Scientist: A leucine stands out in the middle of this site, on a helical face lined with smaller alanines and threonines. The target is a DUF4398 domain-containing protein from Gammaproteobacteria, possibly just one domain of it, and the binder is a 91-residue minibinder.

The target sequence is MKISNHHDPLRIMTRVGLGGIAGMALFMTGCASMPPPTEQIAVSKATVTRAASVGGNEYAPVELKSATEKMNAAEQAMADEDYVKAQRLAEQAQADATLAETKAALAKAQLAVRNAEESNRVLRQELDRTAP

The starting binder is MSERERDLLRRIVRAAKAGDREEARRLRAELDEARAEHSDTPEGRRNYEVDMEFLDKVIANPQIADELSDMSDEMLVRVLEARRREEAASQ

Computed backbone of the complex, before any changes:
């Protein structure tokens, strides 16, 4: 019962394997001519840049560092013409950069709210002191 | 922001925290529709778009949703307002 699975590779090549191998051959030809993932690279670079510009180095340094390292690796994979790897690393860099950007934006927004509340408290104390 | 919009926002954050992205996106679509039912100025529409882009990132990142879920409704609204100002100022 468990044994019949060990013969699947040969039967797959003989019956389903021709379809699969023919499909792999067609995909291998397509893969050999796969275009560079320039759109994914551009989006990922923009996301890393935005994460840095909104304060990612200050508020999300671990995530921004990870995104930058993956972005660099994606660009190296582009130079190596390994476009599957380049796309995968660029997608991972974008995910890390999005997290870094979001953490930084949230931290800045929370700080801005806290500063505004502190200013209102000081103003209220000053008005209370000057009121008869 | 209307009570319906506040309720939808809170429910989006809860669904995102739970990792239920499909429900969070469904609720986001309801919030989008609720905002379309009200007249918006061009400035109001820009602010709304900033909020929706942020919510998309929250839905994608449950740890951010978890942090937002700990905020009071008043704090959450103020944080969104502060974010709109930061986005406008840094662009």
């Amino acid at each position: 019962m468990k044994i019949s699975n060990h013969h699947d590779p040969l039967r797959i090549m003989t019956r389903v394997g021709l379809g699969g191998i023919a499909g792999m051959a067609l995909f291998m030809t397509g893969c050999a001519s796969m275009p560079p993932p320039t759109e994914q690279i551009a989006v990922s670079k923009a996301t890393v840049t935005r994460a840095a510009s909104v304060g990612g180095n200050e508020y999300a340094p671990v995530e921004l560092k990870s995104a930058t390292e993956k972005m660099n690796a994606a660009e190296q994979a582009m130079a190596d013409e390994d476009y599957v790897k380049a796309q995968r690393l660029a997608e991972q860099a974008q995910a890390d950069a999005t997290l870094a950007e979001t953490k930084a934006a949230l931290a800045k927004a929370q700080l801005a709210v806290r500063n505004a509340e502190e200013s209102n408290r000081v103003l209220r104390q000053e008005l209370d002191r000057t009121a008869p | 922001m209307s009570e319906r919009e506040r309720d939808l926002l809170r429910r989006i954050v809860r669904a995102a925290k739970a990792g239920d992205r499909e429900e969070a996106r469904r609720l986001r679509a309801e919030l989008d529709e609720a905002r379309a039912e009200h007249s918006d100025t061009p400035e109001g529409r820009r602010n709304y778009e900033v909020d929706m882009e942020f919510l998309d990132k929250v839905i994608a990142n449950p740890q951010i949703a978890d942090e937002l879920s700990d905020m009071s409704d008043e704090m959450l609204v103020r944080v969104l307002e502060a974010r709109r100002r930061e986005e406008a100022a840094s662009q």

Colleague: That leucine is the target's Leu106, on a face running from Ala95 to Glu117. The binder meets it with helices 3, 4 and 5 and their connecting loops. All structures and outcomes here are predictions of the interface, untested by experiment. Each variant is compared with the incumbent, the best design so far.

Scientist: What does K57M do?

Colleague: It is expected to hurt badly. Lys57, in binder helix 3, rests against the target's Thr98 and forms a salt bridge with Glu101. Methionine keeps the length but drops the charge, which may matter in this starting design. The variant has no reliable placement on the target, so its contacts are unknown.

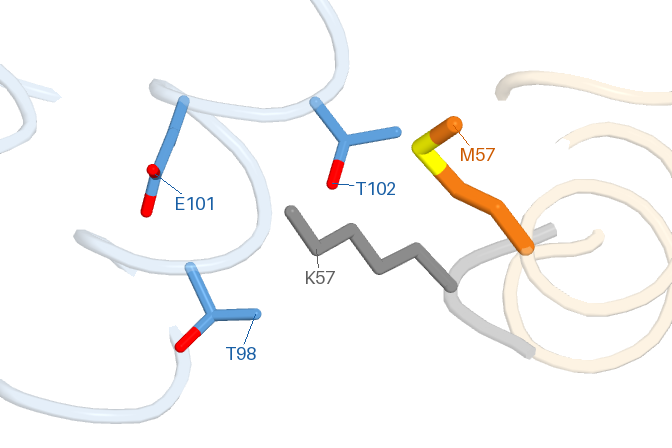
K57M near target Thr98, Glu101 and Thr102, with the old side chain gray, the new one orange and target residues blue. The close-ups each come from a single predicted structure, whose polar contacts are dashed; the discussion ignores those that don't recur across predictions.

Scientist: And I64L+R78Q?

Colleague: The pair underperforms heavily in silico. Ile64, in binder helix 4, nestles among the target's Leu99, Thr102 and Lys103, while Arg78, in helix 5, touches Val113 and pairs with Glu117. Leucine branches differently and glutamine is uncharged. With no dependable model of the complex, either could be responsible.

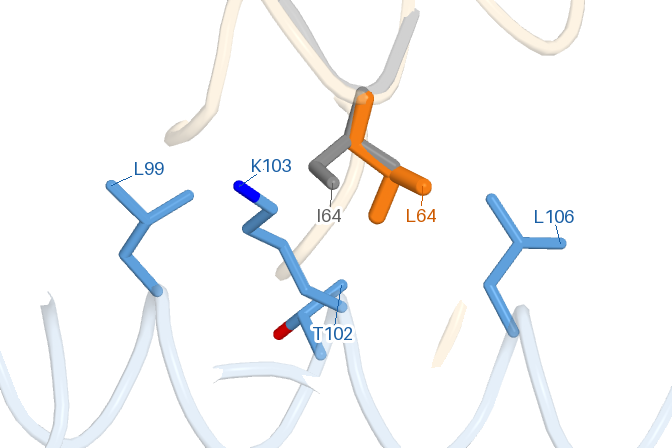
I64L laid onto the earlier pose, near target Leu99, Thr102, Lys103 and Leu106.

Scientist: How about K57E?

Colleague: The modelled interface deteriorates sharply, leaving the binder's position uncertain. Glutamate would put a negative charge where lysine paired with the target's Glu101, so repulsion is a plausible cause.

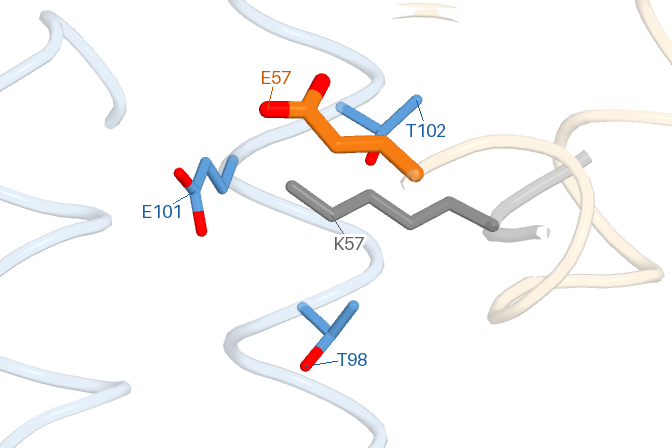
K57E beside target Thr98, Glu101 and Thr102.

Scientist: What happens with L68P?

Colleague: It is expected to hurt severely, and no trustworthy complex emerges. The binder's Leu68 lies against the target's Leu106. Proline shortens that hydrophobic side chain and lacks a backbone amide hydrogen, so it may also distort helix 4.

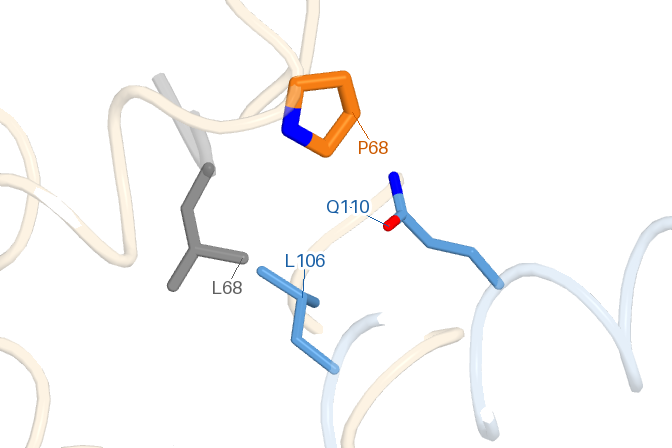
L68P laid onto the earlier pose, near target Leu106 and Gln110.

Scientist: What about I64H+E67N?

Colleague: That variant underperforms by a wide margin in silico and has no settled orientation. Histidine puts a polar ring in Ile64's largely nonpolar niche, and asparagine shortens Glu67, which leans on the target's Leu106 from helix 4. Both could disturb the packing.

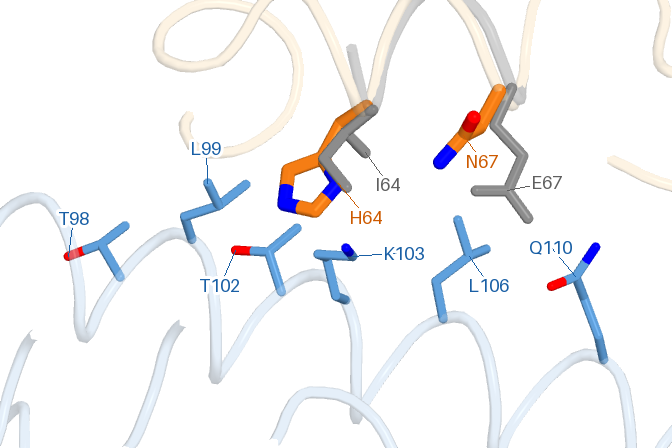
I64H+E67N laid onto the earlier pose, near target Thr98, Leu99, Thr102, Lys103, Leu106 and Gln110.

Scientist: How does R78F+E87G fare?

Colleague: The modelled interface deteriorates greatly, with no credible arrangement. Binder helix 5 gives up the charges that paired Arg78 with the target's Glu117 and Glu87 with its Arg50. Glycine may loosen the helix too, but these effects can't be separated.

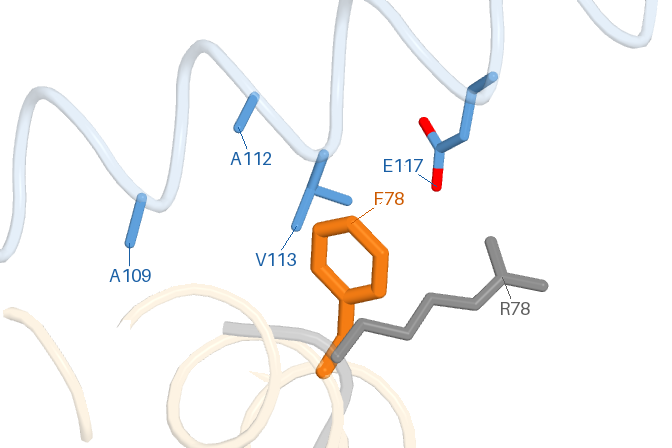
R78F laid onto the earlier pose, near target Ala109, Ala112, Val113 and Glu117.

Scientist: And M71T+A82G?

Colleague: Together they are expected to hurt a great deal. Met71 reaches from a binder loop to the target's Gln110, and Ala82, in helix 5, sits against Ala109. Both replacements are smaller and might leave gaps, though the predicted placement is too doubtful to show that.

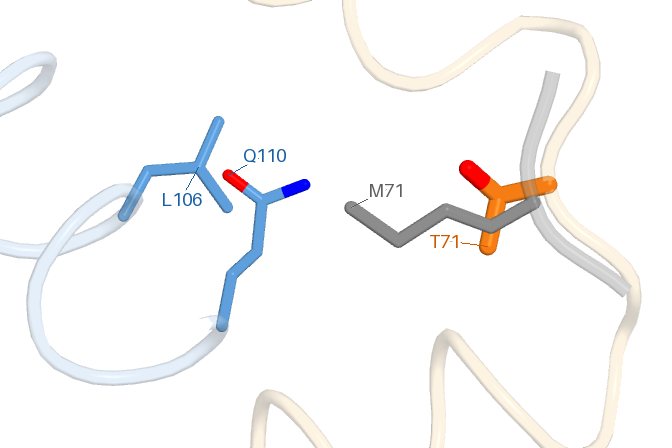
M71T laid onto the earlier pose, near target Leu106 and Gln110.

Scientist: What does Q63E do?

Colleague: It underperforms drastically in silico, with no reliable complex. The binder's Gln63, in helix 4, only grazes the target's Leu99 and Lys103. A negative charge near lysine might seem welcome, and the contacts don't explain the loss.

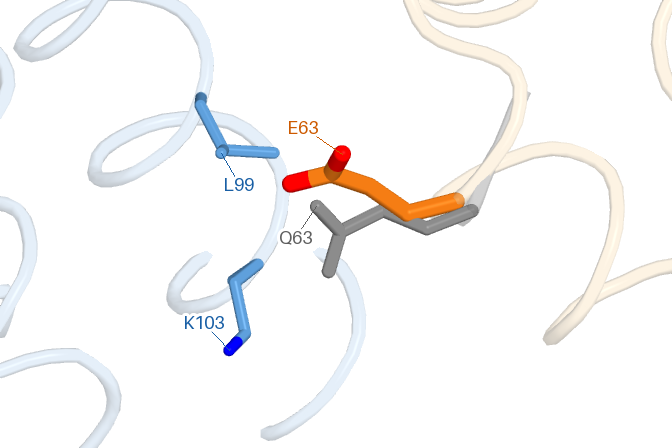
Q63E laid onto the earlier pose, near target Leu99 and Lys103.

Scientist: How about E67K+L68F?

Colleague: The modelled interface deteriorates severely, and the binder finds no convincing position. Both original residues touch the target's Leu106. Lysine reverses a charge near the target's Lys103, and phenylalanine adds a rigid ring, so repulsion or crowding could be involved.

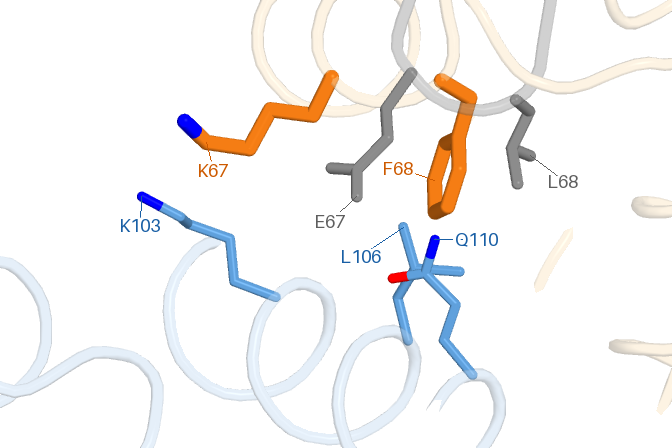
E67K+L68F laid onto the earlier pose, near target Lys103, Leu106 and Gln110.

Scientist: What happens with R83L?

Colleague: It is expected to help, and becomes the incumbent. Arg83, in binder helix 5, hardly reaches the target's Ala105 and Ala109, whereas leucine settles against both. Their methyl groups probably suit a compact hydrophobic partner better than a long charged one. Elsewhere, the binder's Lys57 gains contact with the target's Thr102.

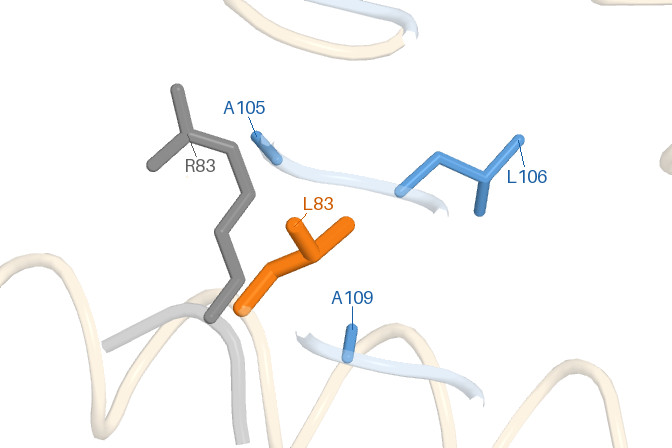
R83L beside target Ala105, Leu106 and Ala109.

Scientist: And R78K+E86Q?

Colleague: This pair outperforms the incumbent in silico and is carried forward with Leu83. In the R83L design, Arg78 touches the target's Val113 but no longer bridges to Glu117; lysine does both. Glu86, also in helix 5, only brushes the target's Lys108. Glutamine lies against Lys108 and Ala109 and hydrogen-bonds to the backbone of Ala105 and Ala109. Its amide can donate hydrogen bonds, unlike a carboxylate, but neither mutation can take sole credit.

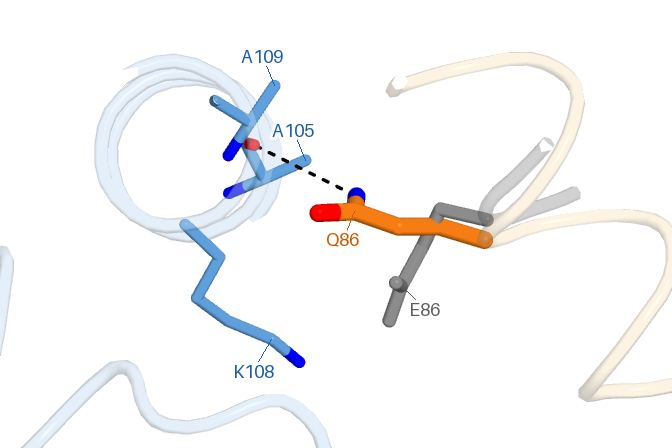
E86Q beside target Ala105, Lys108 and Ala109.

Scientist: What about I64D?

Colleague: It is expected to hurt greatly, leaving no dependable placement. The binder's Ile64 fits against the target's Leu99, Thr102 and Lys103. Aspartate is shorter and charged, and shielding it from water there is probably costly, even with a lysine nearby.

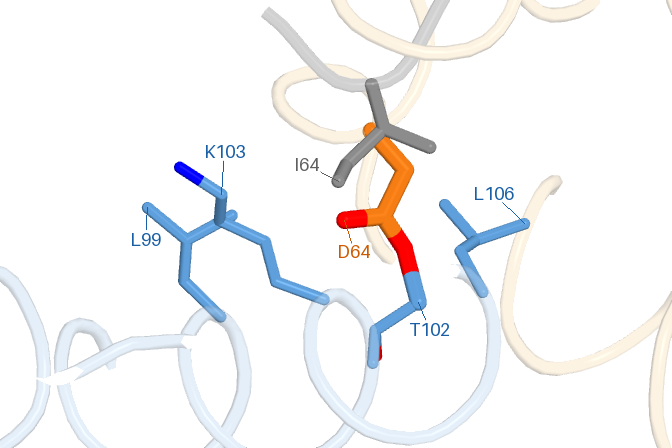
I64D beside target Leu99, Thr102, Lys103 and Leu106.

Scientist: How does N61I+I64Q fare?

Colleague: The modelled interface deteriorates steeply, and the arrangement is uncertain. Asn61, in a binder loop, touches the target's Leu99, which isoleucine might suit. Glutamine, however, brings a polar amide into Ile64's niche. That makes position 64 suspect, although the pair can't establish it.

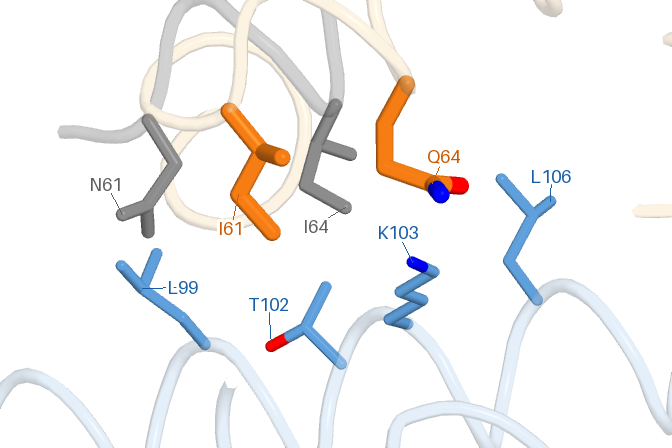
N61I+I64Q near target Leu99, Thr102, Lys103 and Leu106.

Scientist: And F54M+E67T?

Colleague: The variant underperforms in silico. Methionine in binder helix 3 still meets the target's Thr102, as Phe54 did, and threonine still meets Leu106, as Glu67 did. The unchanged partners don't explain the drop, though the smaller side chains may cover them less well.

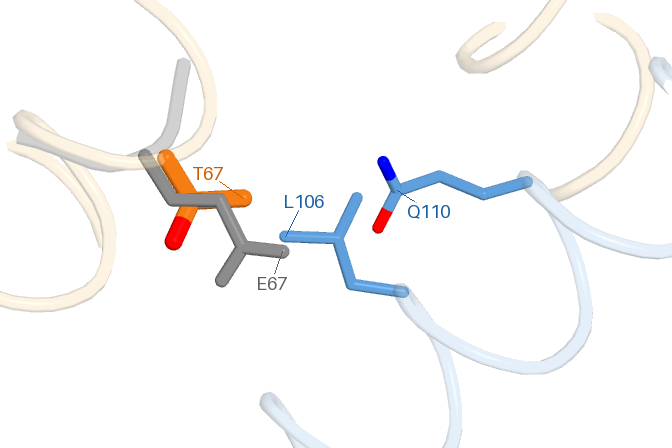
E67T beside target Leu106 and Gln110.

Scientist: What does N61F do?

Colleague: The modelled interface improves, and this becomes the incumbent. Asn61 touches only the target's Leu99, while phenylalanine spreads across Ala95, Thr98 and Leu99. The binder's Ile64 also gains Leu106, although Gln86 loses its hydrogen bond and packing with Ala109. The broad ring's coverage of nonpolar surface apparently outweighs that loss.

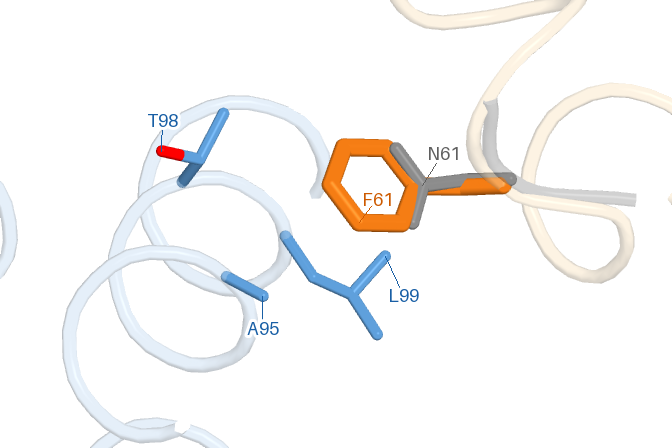
N61F beside target Ala95, Thr98 and Leu99.

Scientist: What about I64D with Phe61 in place?

Colleague: Again it is expected to hurt badly, with no trustworthy complex. Ile64 now contacts the target's Leu106 as well as Leu99, Thr102 and Lys103. The nearby ring evidently doesn't compensate for a charge in that hydrophobic patch.

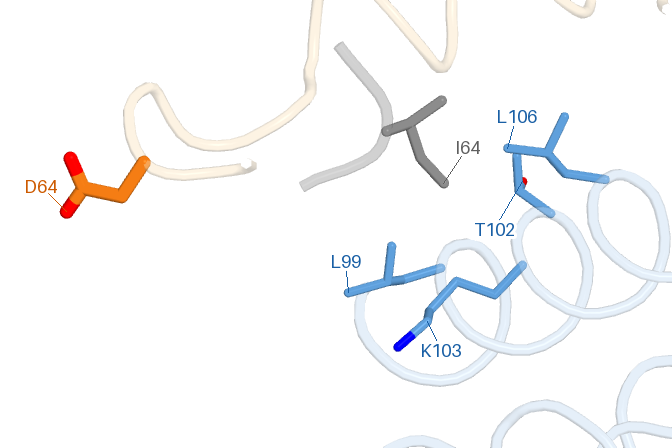
I64D laid onto the earlier pose, near target Leu99, Thr102, Lys103 and Leu106.

Scientist: How about K57L?

Colleague: The modelled interface holds about level, so the incumbent stays. Lys57 touches the target's Thr98 and Thr102; leucine keeps only Thr102, and the binder's Phe54 loses that threonine. Lys57 has no salt bridge to Glu101 in this incumbent, which may be why losing the charge is tolerated here, unlike with K57M in the starting design.

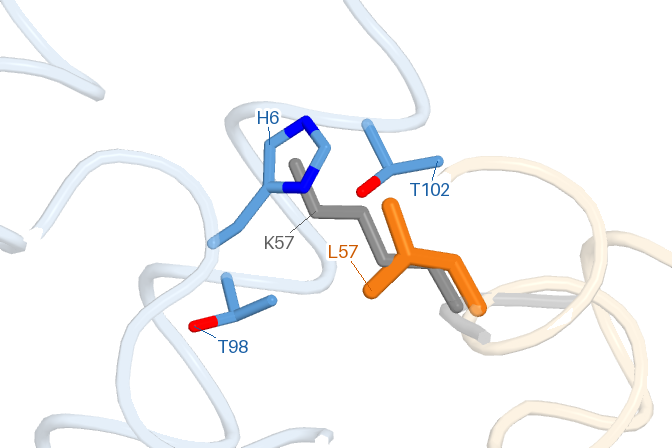
K57L with target His6, Thr98 and Thr102.

Scientist: And K57Q+L68N?

Colleague: That variant underperforms heavily in silico. Gln57 keeps the target's Thr102 but loses Thr98, and Asn68 trades packing against Leu106 for a hydrogen bond to Gln110. The binder's Ile64 loses Lys103 and Leu106, and Phe54 shifts from Thr102 to Leu106. New polar links join the binder's Gln63 to the target's Glu63, and the binder's Glu67 to Lys103. They seem a poor exchange for the central packing, though neither mutation is isolated.

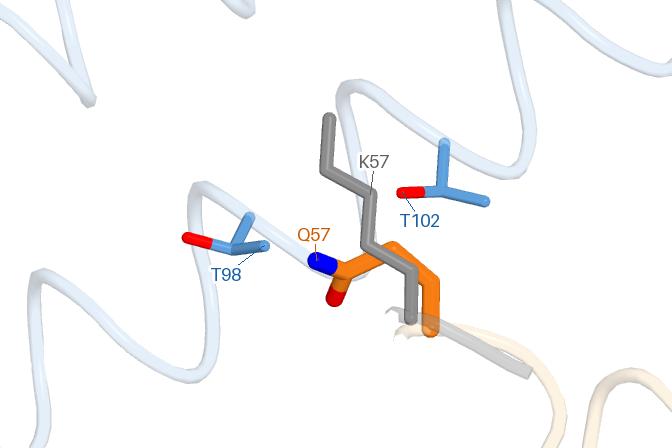
K57Q beside target Thr98 and Thr102.

Scientist: What happens with I64A+A82V?

Colleague: The modelled interface deteriorates greatly. Ala64 only skims the target's Thr102 and Leu106, abandoning Leu99 and Lys103. Val82 keeps Ala109 and adds Ala112, but the binder's Lys57 loses Thr102 and Gln86 loses its hydrogen bond to Ala105. A gap at position 64 is a likely cause, and valine's bulk may contribute.

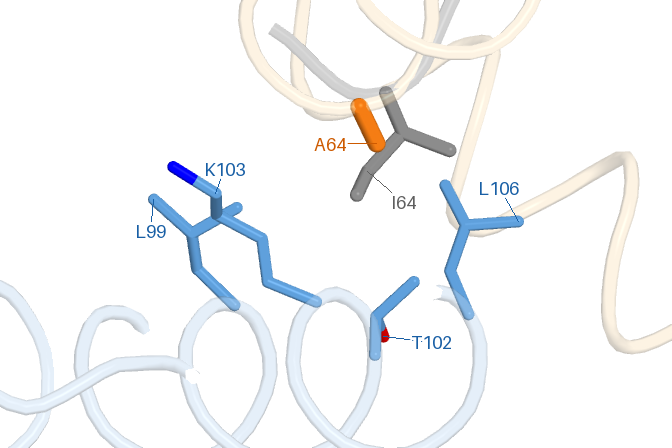
I64A beside target Leu99, Thr102, Lys103 and Leu106.

Scientist: Which design comes out best overall?

Colleague: The one carrying N61F+R78K+E86Q+R83L. It far outperforms the start in silico, and its interface is predicted with confidence.

Its sequence is MSERERDLLRRIVRAAKAGDREEARRLRAELDEARAEHSDTPEGRRNYEVDMEFLDKVIAFPQIADELSDMSDEMLVKVLEALRRQEAASQ

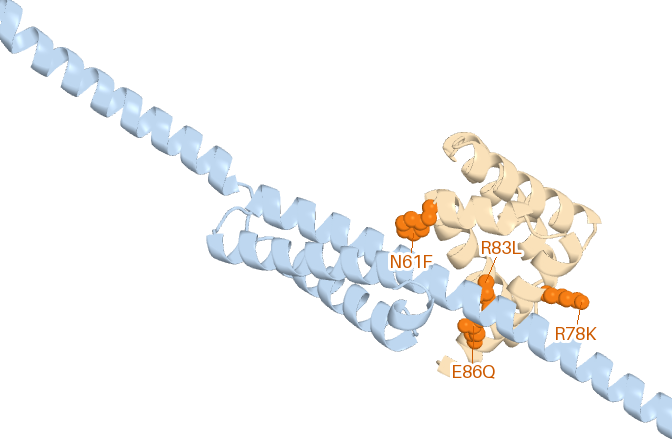
The whole final complex, with the target pale blue, the binder pale orange and side chains that differ from the start as orange spheres.

Scientist: So what does this target want from a binder?

Colleague: The predictions favor continuous hydrophobic coverage of its helical face. At the centre, binder Ile64 fits among the target's Leu99, Thr102, Lys103 and Leu106, with Leu68 and Glu67 also against Leu106. An aromatic ring at binder position 61 covers Ala95, Thr98 and Leu99, and leucine at 83 covers Ala105 and Ala109. Binder Phe54 and Lys57 meet Thr102, Ala82 meets Ala109, and Met71, Met75 and Val79 gather around Gln110.

At the edges, the predictions favor a positive side chain at binder position 78 facing Glu117 and an amide at 86 bonding to the Ala105 backbone, though these appear only as a pair. They disfavor aspartate at 64, proline at 68 and, in the starting design, methionine or glutamate at 57 and glutamate at 63. Paired mutations also caution against shrinking the central hydrophobic side chains or making them polar, even when new hydrogen bonds appear.